Minibinder variants against DndE

The target is the archaeal DNA sulfur modification protein DndE: MTNEINRVRIDESVSYKLRNLGKATGMTPNYIARIGLTYSLGEQQPPSMEEYDTGGKEFNRYTLLGEHDALYIALVKKRMINEGYDPETQLEDYFLAHLNRGIETLSGRISDLTDLYDIMPSELKVESEATTEA

The starting binder has 87 residues: SEDELYERFKKKVEKSFEKDMKEPAPFEVVEERIEKIKRGDPDDDEDSEDYKRFKRGLRIAADGLISYLLLKIPNKELEESKRRKQQ

Predicted structure:
Amino acid sequence: MTNEINRVRIDESVSYKLRNLGKATGMTPNYIARIGLTYSLGEQQPPSMEEYDTGGKEFNRYTLLGEHDALYIALVKKRMINEGYDPETQLEDYFLAHLNRGIETLSGRISDLTDLYDIMPSELKVESEATTEA
Amino acid sequence: SEDELYERFKKKVEKSFEKDMKEPAPFEVVEERIEKIKRGDPDDDEDSEDYKRFKRGLRIAADGLISYLLLKIPNKELEESKRRKQQ
């Protein structure tokens, strides 16, 4: 058990879903996984800690989390404390639960690029609308 | 303090978002690709400028979505709201 994230390996079946999302959207697996993780961290319901294996794709910390990696780790640890988990011994398992759940949620909602575009908040598209008359 | 730490992270995310959104309308580039697919246009050569433009726009749109979601993930007040709802 570890209190840091360096390399993680997602569930085998989730890895398959991730590959299919990449094909369907044109988005790289790293970005899909990062979106999924971020979405899962915004969900009020905590993920199940017991449903996922580690037989799938491996990610390293920077390629998965990008330039805001320290923020992701801080958010995960703070949420663990609030939920009664131990960040010193359960960080990797808890992190992976969110990551796997995030990818599964995207897989259930996205069949193609149009679906990916449609889940994006209209607030992000406001700049296009705000500049329409220019 | 914890609030100061989250505000520093929030500023970094906002800076990254602003930097990425300097590119012309990344969400419009994604829309253009969707219309191309609907029309049944031939597959792009992966070396084409249109395909490269799509992939860059998609990456920037993804960064924007990530930043948006990160900025919505909570400070102290929201974490406490989540705990209360889980009871």

The site is mostly helical. Binder helix 1 lies against the target stretch from E67 to K78, and helix 2 covers a largely nonpolar patch around target L113, Y117, M120 and L124. Helix 3 reaches both regions and runs along target M27, Y31, I35 and T38. All structures and binding outcomes here are computed, and none is measured. Each step makes a substitution in the running best, which is initially the starting binder.

Step 1. R33Y replaces a helix 2 arginine that rests on target L113. Predicted affinity falls sharply. The variant cannot be placed reliably on the target, so there are no new contacts from which to read a cause.

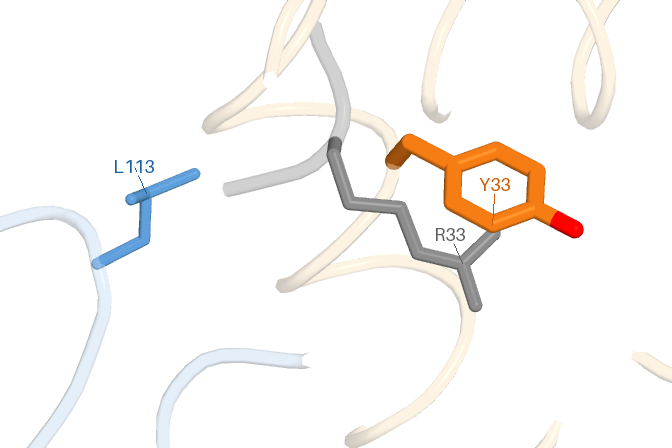
R33Y beside target L113, with the old side chain in gray, the new one in orange and target residues in blue. The close-ups each come from a single predicted structure, whose polar contacts are dashed; the discussion ignores those that don't recur across predictions.

Step 2. F27M changes the helix 2 phenylalanine that lies against target Y117, M120, L124 and K125. The modelled interaction gets weaker. Methionine reaches the same residues, but binder L65 loses target P121, among other shifts. A flat, rigid ring probably fills this patch better than a flexible chain.

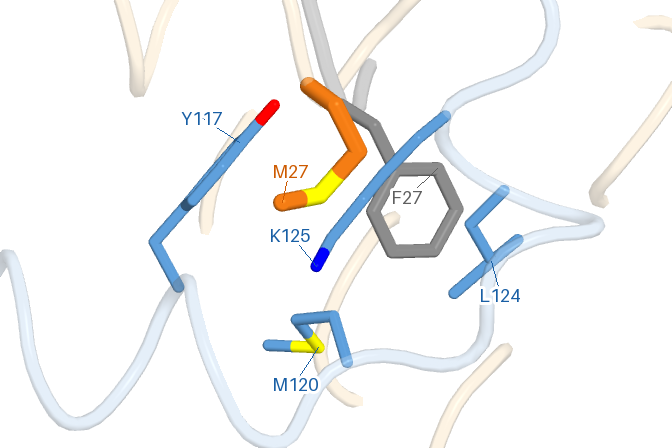
F27M with target Y117, M120, L124 and K125.

Step 3. M21K puts a positive charge on helix 1, where methionine only grazes target E127. It is predicted to be very harmful. No dependable bound arrangement emerges, and the faint original contact does not explain so large a loss.

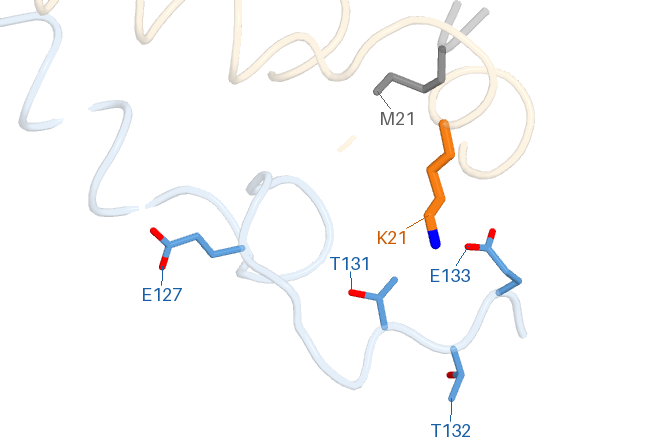
M21K with target E127, T131, T132 and E133.

Step 4. K85R exchanges basic residues near the end of helix 3, where lysine has no lasting contact with the target. It is predicted to diminish binding. Arginine finds no steady partner either. On helix 1, binder E2 gains target K78 while contacts with target E67, A70 and L71 lapse, though how this follows from the substitution is unclear.

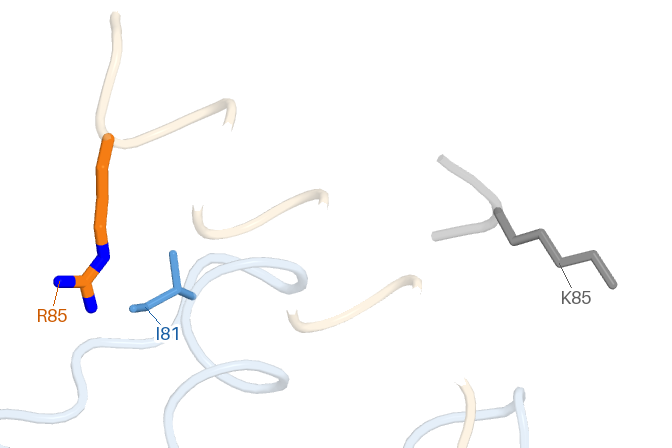
K85R with target I81, the old binder overlaid on the new pose.

Step 5. L70I alters a helix 3 leucine seated among target T38, H68, L71 and Y72. Predicted affinity falls. Isoleucine keeps only Y72, and helix 1 loses contacts with target E67, H68 and L71, although binder D3 gains a salt bridge to target K78. Branching next to the backbone seems to fit this pocket poorly.

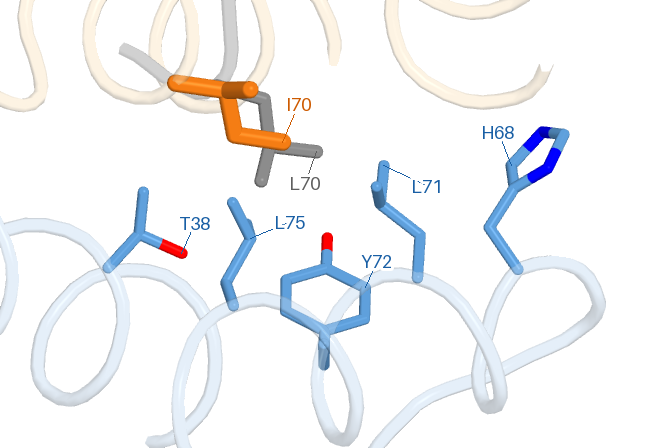
L70I among target T38, H68, L71, Y72 and L75.

Step 6. I37L changes a helix 2 isoleucine that just brushes target L113. The modelled interaction gets much weaker, and the binder's placement becomes uncertain. The contacts offer no explanation; the isoleucine may matter for packing within the binder.

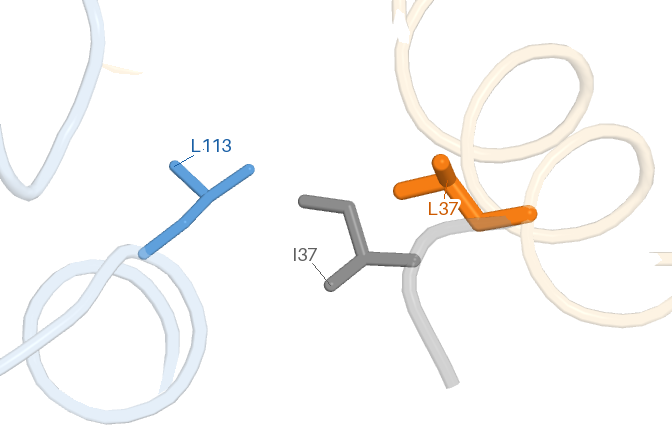
I37L near target L113, the variant overlaid on the earlier design's pose.

Step 7. L70V returns to the leucine among target T38, H68, L71 and Y72. It is predicted to be harmful, so the starting binder remains the running best. Valine holds T38 and Y72 but loses H68 and L71, and helix 1 again sheds contacts. Both valine and isoleucine branch at the beta carbon, suggesting that this pocket needs bulk farther from the backbone, where leucine carries it.

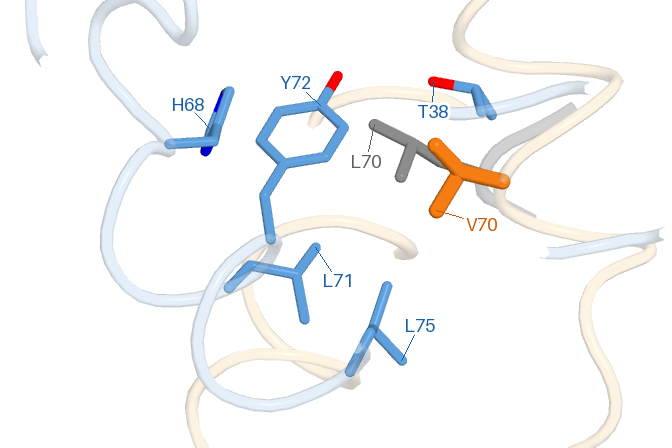
L70V among target T38, H68, L71, Y72 and L75.

Step 8. D63N neutralizes a helix 3 aspartate that touches target Y31 and hydrogen-bonds to it. Predicted affinity rises, and D63N is carried forward. Asparagine stays against Y31 without the hydrogen bond, while binder I73 gains target G42 and binder I66 loses Y31. A neutral amide is generally cheaper to shield from water than a carboxylate, which may outweigh the lost bond.

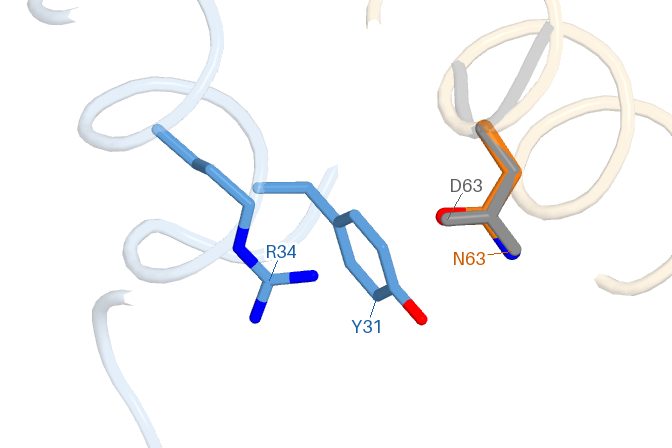
D63N with target Y31 and R34.

Step 9. V13Q puts a longer, polar side chain on helix 1, where valine leans on target H68. It is predicted to diminish binding greatly. Glutamine hydrogen-bonds to H68, which binder F9 and K12 now also touch, but binder Y6 loses target L71 and K78, and F9 loses target A70. Accommodating the glutamine appears to cost helix 1 its wider packing.

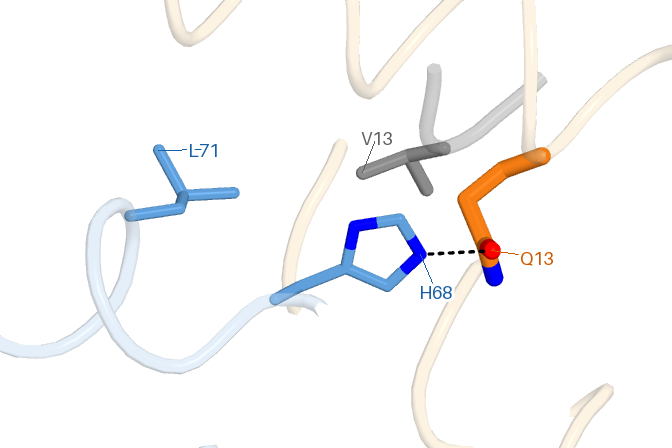
V13Q with target H68 and L71.

Step 10. F9W enlarges the helix 1 ring that covers target A70 and L71. Predicted affinity is about the same, and the running best keeps phenylalanine. Tryptophan retains both contacts and adds target A74, while binder Y6 loses target K78 and binder I73 loses target G42. The gain and losses may cancel.

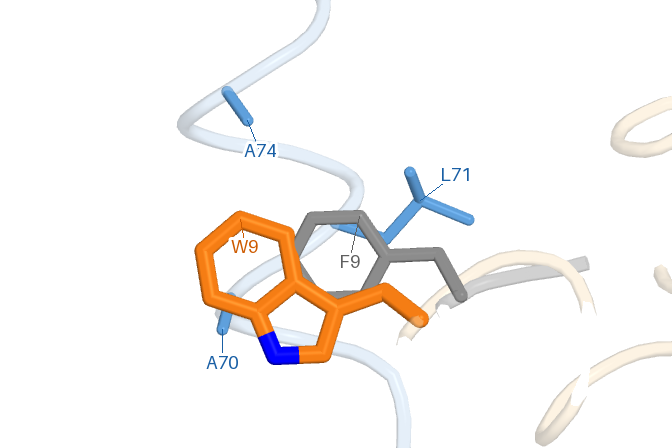
F9W with target A70, L71 and A74.

Step 11. R59L replaces a helix 3 arginine lying against target Y31. Predicted affinity falls steeply. Leucine still touches Y31, but binder Y6 loses target K78 and binder L70 loses target H68. Arginine's length and charged, planar tip may suit the tyrosine ring better, though the contacts alone do not account for the size of the drop.

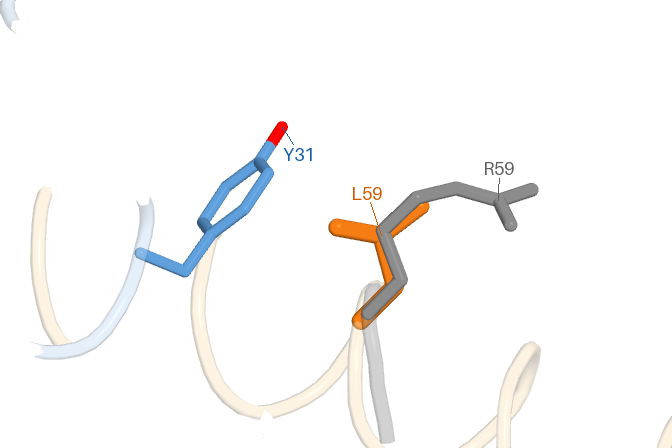
R59L beside target Y31.

Step 12. I73V shortens the helix 3 isoleucine that meets target L41, G42 and L75. The modelled interaction gets weaker. Valine keeps L41 and L75 but no longer reaches G42, and binder Y6 loses target K78. The missing carbon probably leaves this nonpolar hollow underfilled.

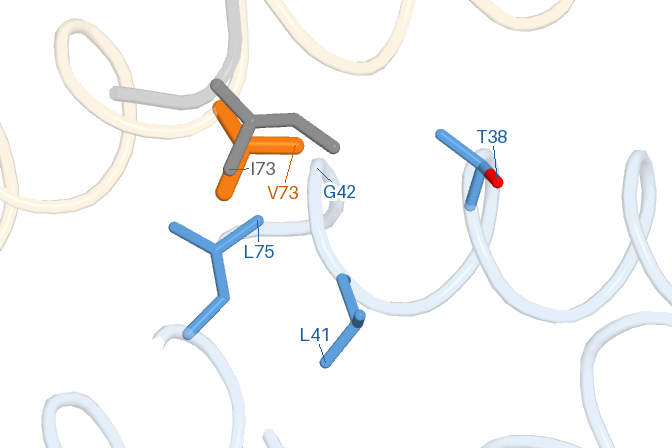
I73V with target T38, L41, G42 and L75.

Step 13. G64I adds a side chain to helix 3, where glycine makes only marginal contact with target L124. It is predicted to boost binding, and the running best becomes D63N/G64I. Isoleucine settles against L124, which binder F17, F27 and Y68 also contact. It likely completes a hydrophobic cluster, and replacing glycine may also steady the helix.

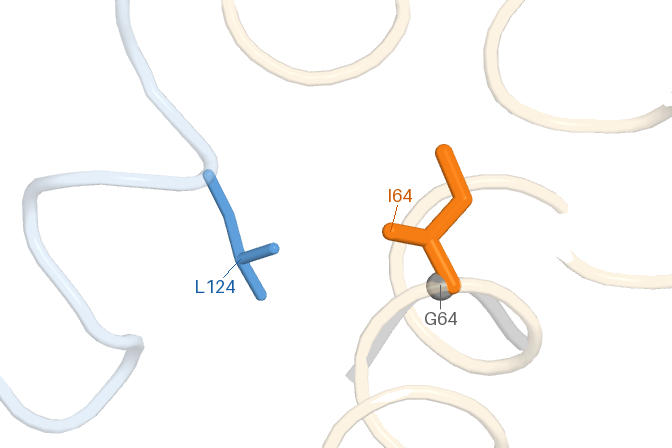
G64I beside target L124.

Step 14. P74L replaces a helix 3 proline that has no persistent target partner. The modelled interaction gets stronger, and P74L joins the running best. Leucine contacts target L71. Elsewhere, binder E2 forms a salt bridge with target K78, and binder R84 brings a like charge near that lysine. Binder S16 loses its hydrogen bond to target H68, and binder A62 loses target Y31. The benefit plausibly comes from added nonpolar packing and a more regular helix.

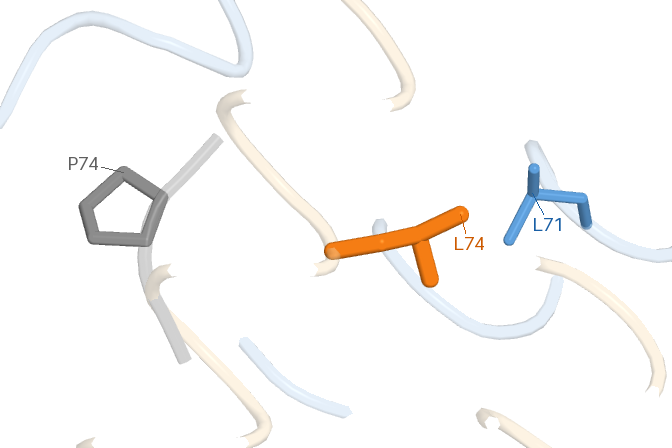
P74L beside target L71, the old binder overlaid on the new pose.

Step 15. E77V removes a helix 3 charge that sits against target K78. It is predicted to be harmless but brings no clear gain, and is not kept. Valine still touches K78, and binder Y6 picks up target L71 and A74, including a hydrogen bond to the A74 backbone. The negative charge appears dispensable here.

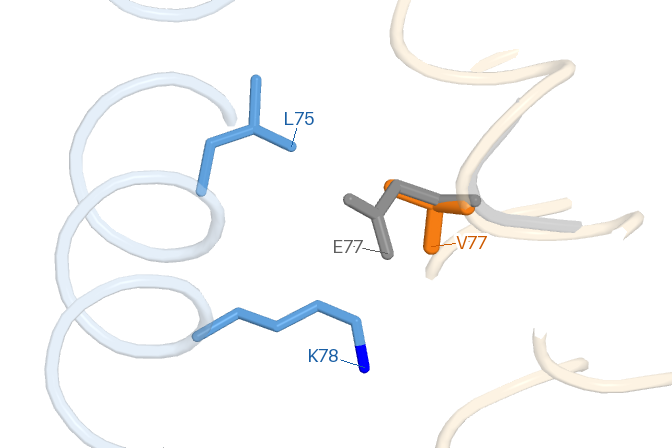
E77V with target L75 and K78.

Step 16. S16K changes a helix 1 serine that hydrogen-bonds to target E67. The modelled interaction is essentially unchanged, so serine stays. Lysine lies along E67 and forms a salt bridge with it, and binder R84 is no longer close to target K78. The ion pair may only repay the lost hydrogen bond and the cost of ordering a long side chain.

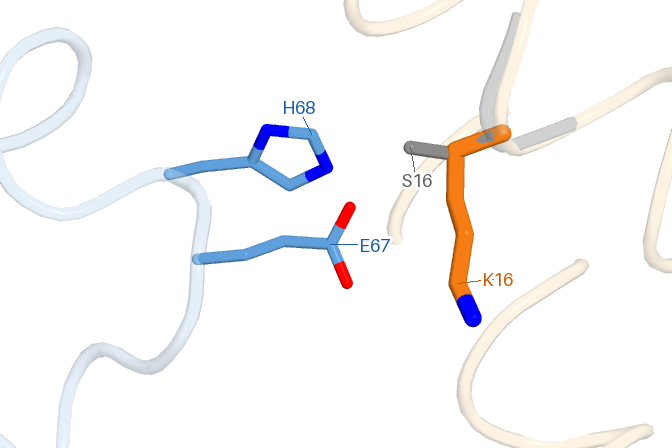
S16K with target E67 and H68.

The best design overall is D63N/G64I/P74L, with predicted binding far stronger than at the start: SEDELYERFKKKVEKSFEKDMKEPAPFEVVEERIEKIKRGDPDDDEDSEDYKRFKRGLRIAANILISYLLLKILNKELEESKRRKQQ

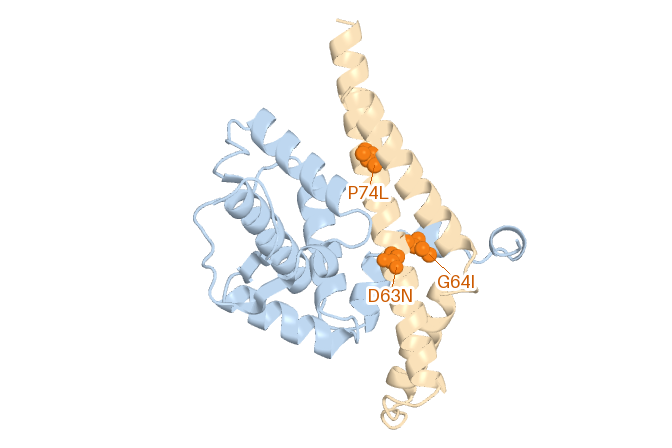
The final complex, with the target in pale blue, the binder in pale orange and the D63N/G64I/P74L side chains as orange spheres.

Against DndE, the predictions favor a closely fitted, mostly hydrophobic face on binder helix 3. That means leucine at binder 70 for the pocket of target T38, H68, L71 and Y72, and isoleucine at 73 to reach target L41, G42 and L75. They prefer isoleucine to glycine at 64, facing target L124, and leucine to proline at 74, facing target L71. Beside target Y31, they favor arginine over leucine at 59 and neutral asparagine over aspartate at 63.

On the other binder helices, the predictions favor phenylalanine at 27 for the patch around target Y117 and L124, and a compact nonpolar residue at 13 against target H68. Binder M21, R33, I37 and K85 are best retained, since the one replacement tried at each lowers predicted affinity despite their sparse or absent target contacts. Binder positions 9, 16 and 77 tolerate the alternatives tried. The changes to avoid, as modelled, are beta-branching at 70, shortening at 73, and trading helix 1 packing for a hydrogen bond at 13.